Client: The target is a papain family cysteine protease: MVKIIVDLRSKFGVARDQNPRPTCMAFAASDTHAALRPAWTPLSAEWAYYHAVKRDGGQPEDGSTLASMLAAIKSDGQPVEPEWPYIQSTPINVATWVPPKPSALFFRDHEACKAGLQDLVDQLDAGVPVLITMTLSNAFYLPDTDGVVDRNEAIDPKRRHAVVAAGHGERAGKRLVLIRNSWGGGWGLNGYAWLAEDYLTPRLIEASILTTEI
The starting nanobody is: QVQLQESGGGLVQAGGSLRLTCALSERTDSIIYLGWFRQPPGKEREFVASLMTTNGNTHYTDSVKGRFTISRDNAENTLYLQMNSLKTEDTAVYYCAAEDNPPYGGYSEFDYWGQGTQVTVSS

Predicted structure:
């Protein structure tokens, strides 16, 4: 059984689903942003993804970088989700993929964090969700009955994903980090899973927090 | 724009050692991955080792684990590959590579590549 030490899930609403699009960074960043606002209202992942992709000089099928996503949230802002609802399949005609005119935009600054387990724990102890990126493996798709991912598998540096660190705990003397994914509520524990320290630590790539509302 | 230049290749007897060096032309604070690849004669280029700059984590292909060590000198802006207990199967052109600001969710390739340095291991 998992012993929960920090649990920030109450800052978030229902886990969202990116569908088969390469938009994990947009969901992770948008949900991190929304979790810092006074009341949960989903923010437009489509808006964030559009602007990050444009800043990257890419196409809707390319995914997005962390740096461009953070710059987009800071400088292009985000409206609430209903103002530009997420499109479930990758846009084919990019000429028609354009943001609508929003009624309000929310902007947030950011700060890079060291991508280490103790550094995540320190932010989580302070009540701060952490936007993280990591490599995946087959075990990530199938958390166990406690929602834990802890199988040792080869590292594939090209299988990369973005999620939100939202808590930490332990099981059998092993530290765990709670993450919020964007594969819907049917994955893991209603869209969350516990990543064991020896699974997560070699797989961590980048970490950032969102900070001051602008 | 980062430019990469390998050195340290050459001819070595099986069981011997070589250290490859990769000089990077500019600051590396935006580079997330540094890595070594190799292309054996008549085969496709394959992954050897990588280092994540954000936390120092290293990864190795199974055939080199325990024999090769990737490391970095930030002050000299240099990536190393220490190759010990060399085998004839390690004969290849070795390339260093860097990935700047990787995208997530899509396909990605390393952004910058060196010209390669030949390593030949004789029996």

Consultant: Every structure and outcome here is a computed prediction, and none has been confirmed by experiment.

Client: Numbering sequentially along each chain, what do Thr54→Pro and Asn57→Leu do in the nanobody's CDR2?

Consultant: The starting nanobody has no reliable placement on the target, so neither original residue has known contacts. This design underperforms it in silico and is also placed uncertainly, so the start remains the running best.

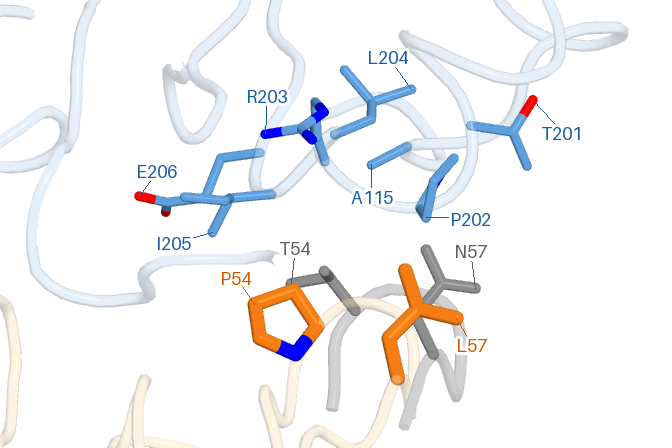
Thr54→Pro and Asn57→Leu with target residues Thr201 to Glu206, showing old side chains in gray, new ones in orange and the target in blue. In every panel, a dashed line is a polar contact in that particular model; the text counts only contacts that most of the models share.

Client: What about Asn101→Pro with Gly106→Arg, in CDR3?

Consultant: Neither starting residue has a dependable partner. The pair is predicted to bind worse, and with the binding mode still unsettled, contacts cannot say why.

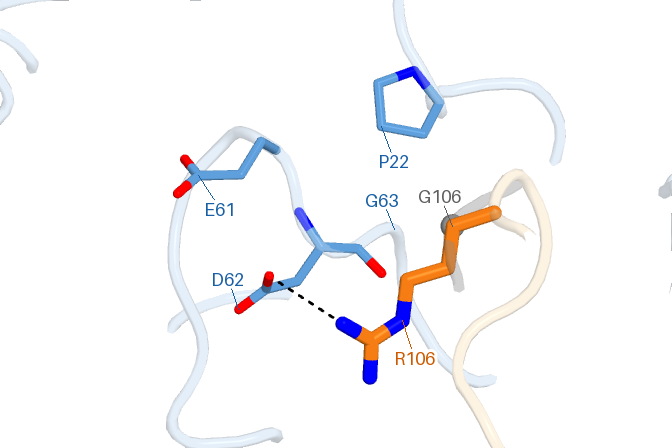
Gly106→Arg with target Pro22, Glu61, Asp62 and Gly63.

Client: Suppose Asn101→Pro comes with Asp29→Glu in CDR1.

Consultant: Asp29's contacts are as uncertain as Asn101's. The modelled interaction gets weaker, and no clear pose emerges. Proline restricts the backbone and may not suit position 101, but neither design isolates it.

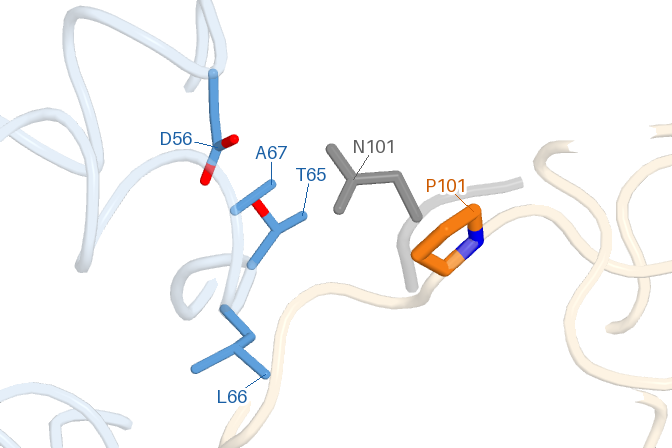
Asn101→Pro with target Asp56, Thr65, Leu66 and Ala67.

Client: And Pro102→Asp in CDR3?

Consultant: What Pro102 touches is unresolved. Trading its rigid ring for an acid underperforms in silico, with no trustworthy contacts to explain it.

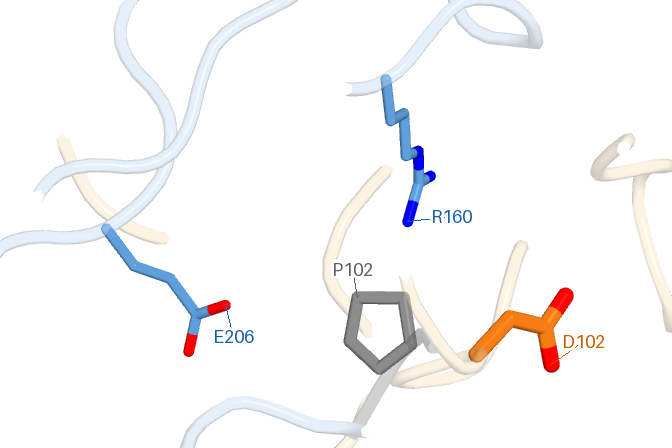
Pro102→Asp with target Arg160 and Glu206.

Client: How does Tyr104→His fare in the same loop?

Consultant: Tyr104 has no established partner in the starting design. With histidine, a smaller and more polar ring, the nanobody is predicted to bind worse, and its position stays in doubt.

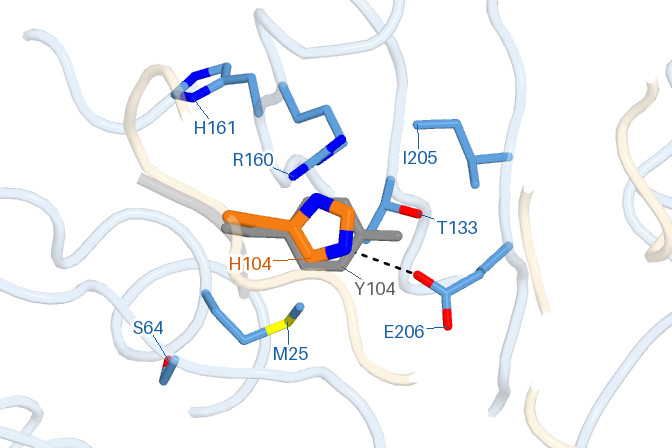
Tyr104→His with target Met25, Ser64, Thr133, Arg160 and Glu206.

Client: Back in CDR2, what does Thr54→Ile do?

Consultant: It replaces a hydroxyl-bearing residue of unknown contacts with a hydrophobic one. The modelled interaction weakens, and the complex is too uncertain to supply a reason.

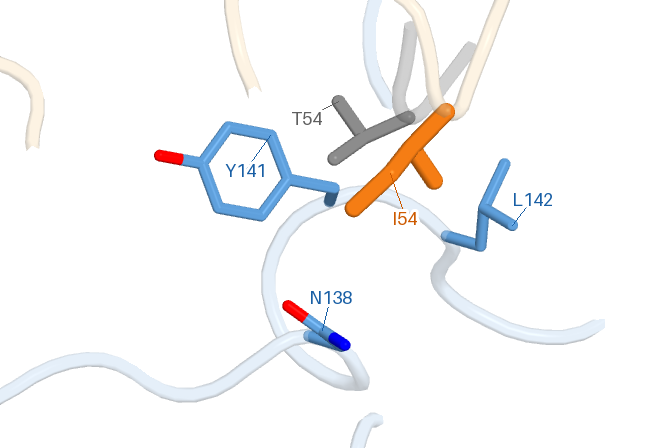
Thr54→Ile with target Asn138, Tyr141 and Leu142, the old binder laid onto the new pose.

Client: What about Tyr33→Arg in CDR1?

Consultant: Tyr33 cannot be assigned a partner. A positive charge here underperforms the start in silico and leaves the docking ambiguous.

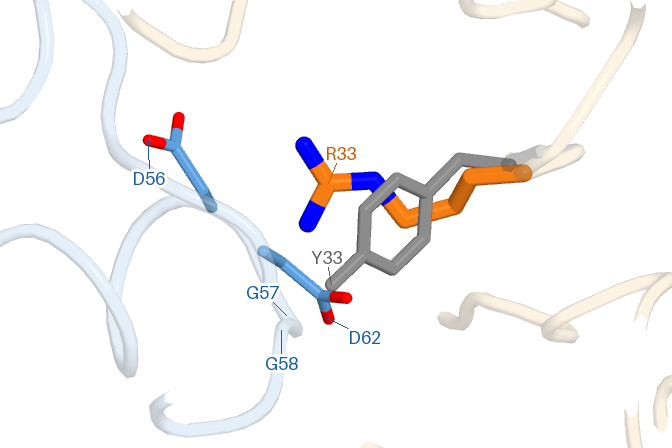
Tyr33→Arg with target Asp56, Gly57, Gly58 and Asp62, the old binder laid onto the new pose.

Client: And Tyr104→Asn together with Gly106→Leu?

Consultant: Both CDR3 residues start without defined contacts. The design is predicted to bind worse, and lacking a credible pose, I cannot blame either substitution.

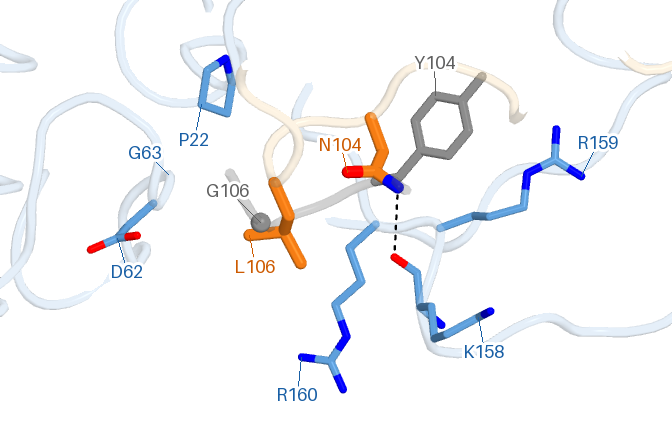
Tyr104→Asn and Gly106→Leu with target Pro22, Asp62, Gly63 and Arg160, the old binder laid onto the new pose.

Client: What happens with Gly105→Ser and Gly106→His?

Consultant: These add side chains to two glycines whose surroundings on the target are unknown. The modelled interaction gets weaker, still without a settled arrangement. The loop may need glycine's flexibility, though that is conjecture.

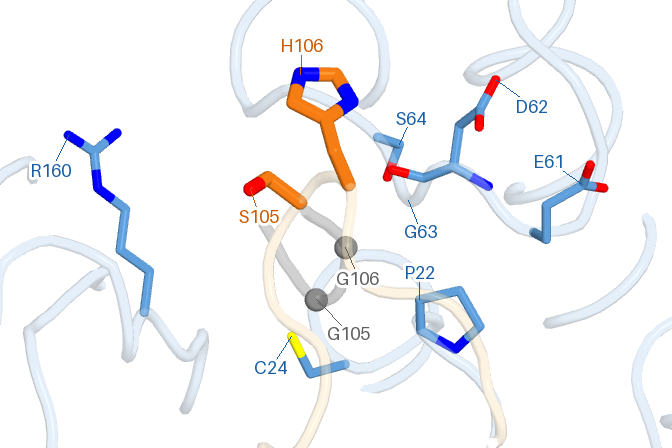
Gly105→Ser and Gly106→His with target Pro22, Cys24, Asp62, Gly63 and Arg160.

Client: How about Pro103→Glu with Tyr104→Leu?

Consultant: Neither ring has a reliable contact beforehand. Replacing both underperforms in silico, for reasons the uncertain pose does not reveal. The start is still the running best.

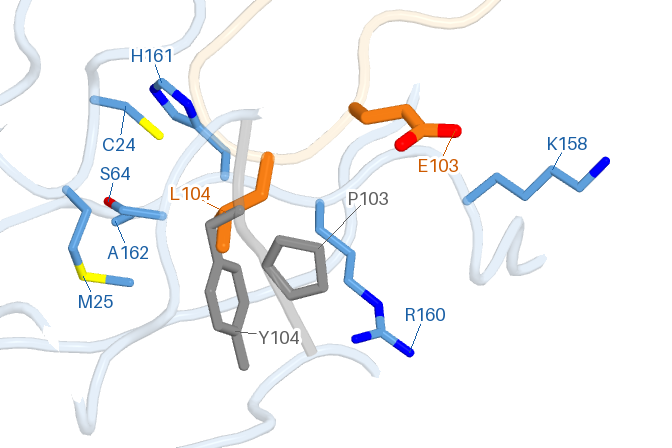
Pro103→Glu and Tyr104→Leu with target Met25, Ser64, Lys158, Arg160 and His161.

Client: What does Tyr33→Glu do?

Consultant: It puts a negative charge in CDR1, where the tyrosine has no assignable contacts. This design is predicted to bind far better and becomes the running best. The nanobody now takes a well-defined position, with Glu33 forming a salt bridge to target Arg160. That charge pairing probably helps anchor it, which also fits the poorer result with arginine at 33.

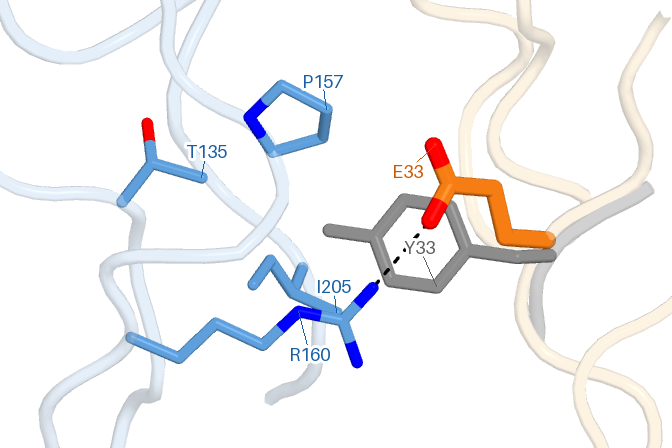
Tyr33→Glu with target Thr135, Pro157, Arg160 and Ile205.

Client: With Glu33 in place, what about Tyr104→Thr and Ser108→Gly?

Consultant: Tyr104 now lies against target Met25, Thr133, Arg160 and Glu206. It hydrogen-bonds to Thr133 and Glu206, and its backbone bonds to that of target Ser64. Ser108 only grazes target Lys158 and Arg160. The modelled interaction becomes far weaker, and the defined pose disappears. Threonine is probably too short to cover the tyrosine's site, although the glycine could also loosen the loop.

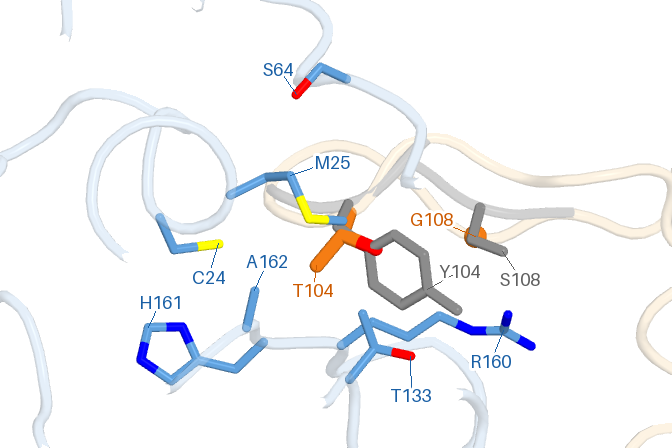
Tyr104→Thr and Ser108→Gly with target Met25, Ser64, Thr133, Arg160 and His161.

Client: And Met52→Trp in CDR2 with Tyr107→Lys in CDR3?

Consultant: Met52 rests on target Ile205, while Tyr107 makes no lasting contact. The design outperforms the running best in silico, so both substitutions are carried forward. Trp52 keeps Ile205 and also reaches target Pro157 and Arg160, whereas Lys107 has no steady partner in this design. The binder's Thr54 loses its packing against Ile205, and its Phe110 leaves target Lys158. The broad indole plausibly buries more surface than methionine, but the two substitutions are not separated.

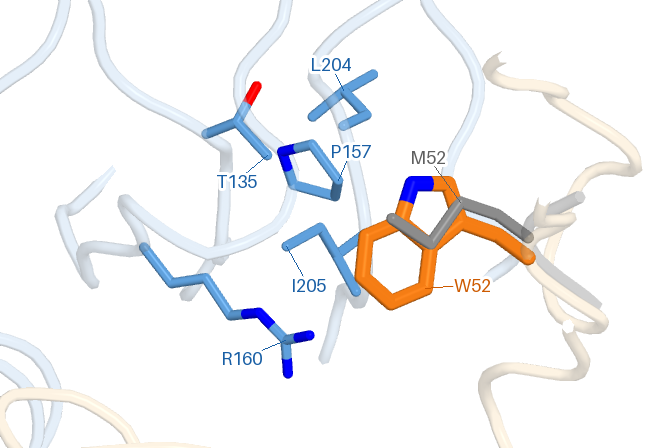
Met52→Trp with target Thr135, Pro157, Arg160, Leu204 and Ile205.

Client: What comes of Ser50→Leu in CDR2 with Pro103→Tyr in CDR3?

Consultant: Ser50 has no consistent contact, and Pro103 sits against target Gly63 and Ser64. The modelled interaction gets stronger, making this the running best. Tyr103 keeps those neighbors and adds target Asp56, Asp62 and Thr65, while Leu50 just brushes target Pro157. Elsewhere, the binder's framework Phe47 meets Pro157, Trp52 gains target Arg203 and Leu204, and the binder's Glu99 loses a salt bridge to Arg160. A large ring with a polar tip may suit this polar stretch of the target, though leucine and the wider rearrangement could share the credit.

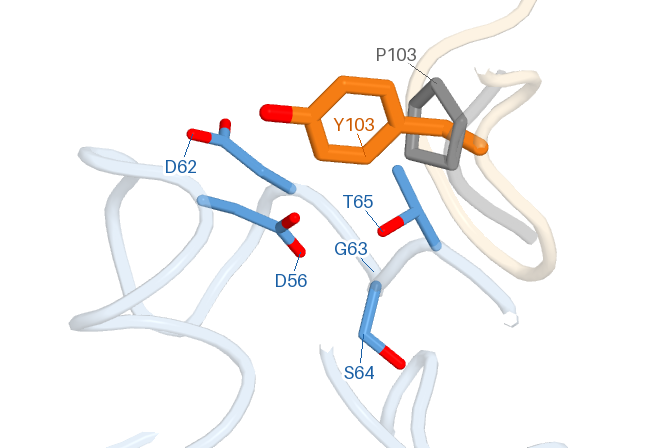
Pro103→Tyr with target Asp56, Asp62, Gly63, Ser64 and Thr65.

Client: From there, what about Tyr104→Gln and Ser108→Asn?

Consultant: Tyr104 has the partners described earlier plus target Ile205, and Ser108 leans on target Lys158. The pair is predicted to bind worse. Asn108 retains Lys158. Gln104 keeps Met25, Thr133 and the Ser64 backbone bond, and adds contact with target Ala162 and a hydrogen bond to the backbone of target His161. However, it gives up Arg160, Ile205 and Glu206, along with the hydrogen bond to Thr133. The likely cost is losing a ring that both fills the site and holds a hydroxyl near polar partners.

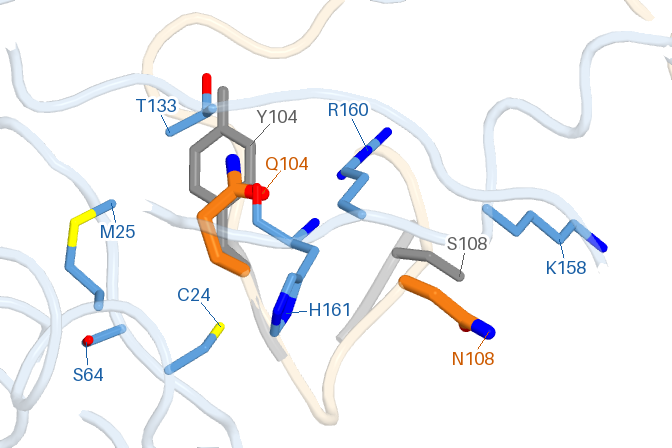
Tyr104→Gln and Ser108→Asn with target Met25, Ser64, Thr133, Lys158, Arg160 and His161.

Client: How do Trp52→Ser and Asn57→Leu fare?

Consultant: In the running best, Trp52 covers target Thr135, Arg203, Leu204 and Ile205. Asn57 hydrogen-bonds to the backbone of target Thr201 and touches target Pro202. This design underperforms by a wide margin in silico. Ser52 merely skims Leu204, and Leu57 contacts Thr201 without the hydrogen bond. CDR3 shifts too: Pro102 and Tyr103 engage target Arg160, and Tyr104 gains His161 but stops packing against Glu206. Both the lost bulk and the lost polar bond probably contribute.

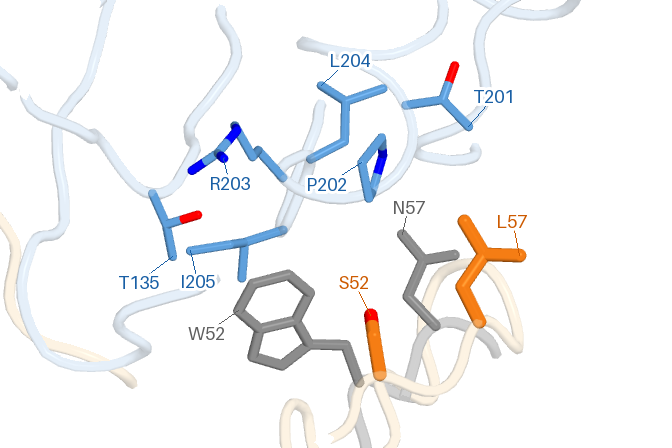
Trp52→Ser and Asn57→Leu with target Thr135 and Thr201 to Ile205.

Client: What about Phe110→Tyr in CDR3?

Consultant: Phe110 has no persistent target contact in the running best. The modelled interaction is essentially unchanged, so phenylalanine stays. Tyr110 finds no steady partner either, which presumably leaves its hydroxyl little to add.

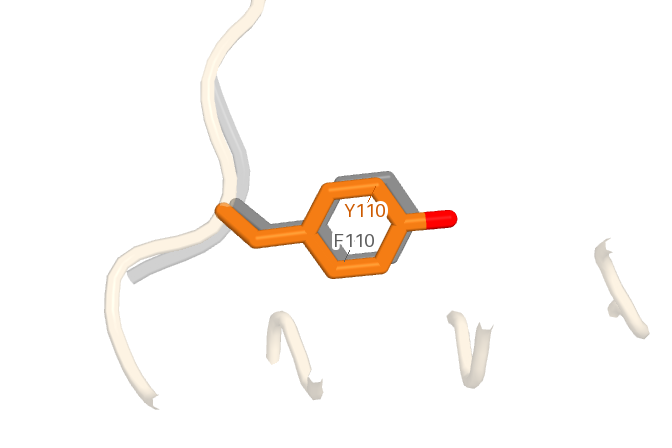
Phe110→Tyr, with no target residue close enough to be drawn.

Client: And Gly105→Ile with Ser108→Pro?

Consultant: Gly105 lightly touches target Pro22, Cys24, Gly63 and Arg160, and Ser108 rests on target Lys158. The design is predicted to bind far worse. Ile105 contacts only Pro22, and Pro108 has no stable partner. The binder's Phe47 also leaves target Pro157, and its Lys107 loses a backbone hydrogen bond to target Asp62. A branched side chain in a tight spot, a rigid proline, or both may distort CDR3.

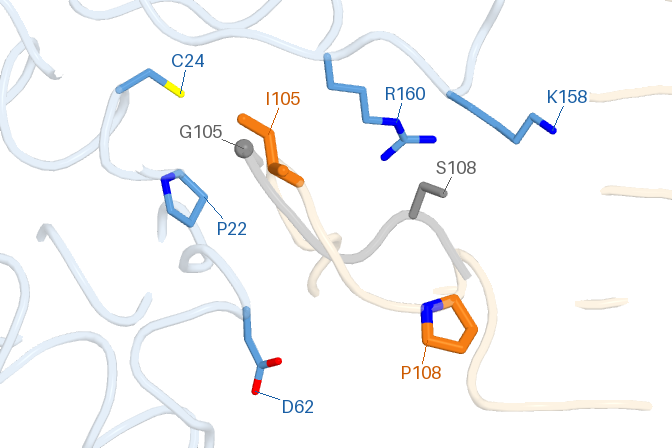
Gly105→Ile and Ser108→Pro with target Pro22, Cys24, Asp62, Lys158 and Arg160.

Client: Which design is best overall?

Consultant: The one carrying Tyr33→Glu, Ser50→Leu, Met52→Trp, Pro103→Tyr and Tyr107→Lys. It has a well-defined interface and is predicted to bind far better than the start.

Its sequence is: QVQLQESGGGLVQAGGSLRLTCALSERTDSIIELGWFRQPPGKEREFVALLWTTNGNTHYTDSVKGRFTISRDNAENTLYLQMNSLKTEDTAVYYCAAEDNPYYGGKSEFDYWGQGTQVTVSS

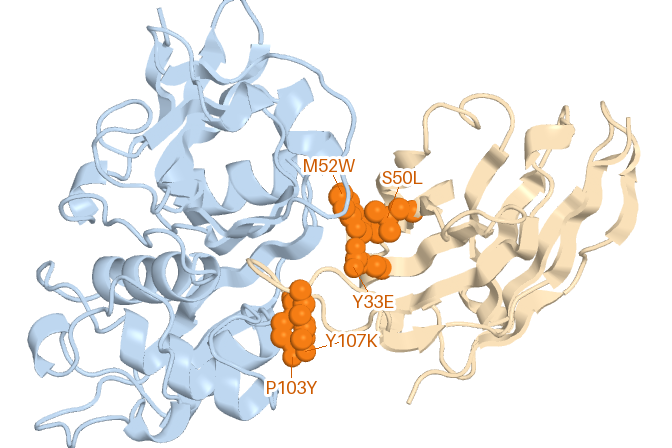
The whole final complex, with the target pale blue, the binder pale orange and the side chains that differ from the start as orange spheres.

Client: So what does this target want from a binder?

Consultant: The predictions favor an acid at binder position 33 to pair with target Arg160, the only substitution that shows a gain by itself.

In CDR2 they favor a large aromatic at 52, against target Thr135 and Arg203 to Ile205. Around it, polar residues hydrogen-bond to the target's backbone: Thr54 to Ile205, Asn55 to Ala115 and Leu204, Asn57 to Thr201, and His59 to Pro202.

In CDR3 they favor tyrosine at 103, along target Asp56 and Asp62 to Thr65, and tyrosine at 104, where it combines packing with hydrogen bonds to target Thr133 and Glu206. Lys107 supplies a positive charge that forms a salt bridge with target Asp62 in the final complex.

The predictions argue against arginine at 33, against replacing Tyr104, and against shrinking 52 while making 57 hydrophobic. They also disfavor bulk at Gly105 combined with proline at 108. Most of these warnings come from paired substitutions or uncertain poses, so the part played by each residue remains an inference.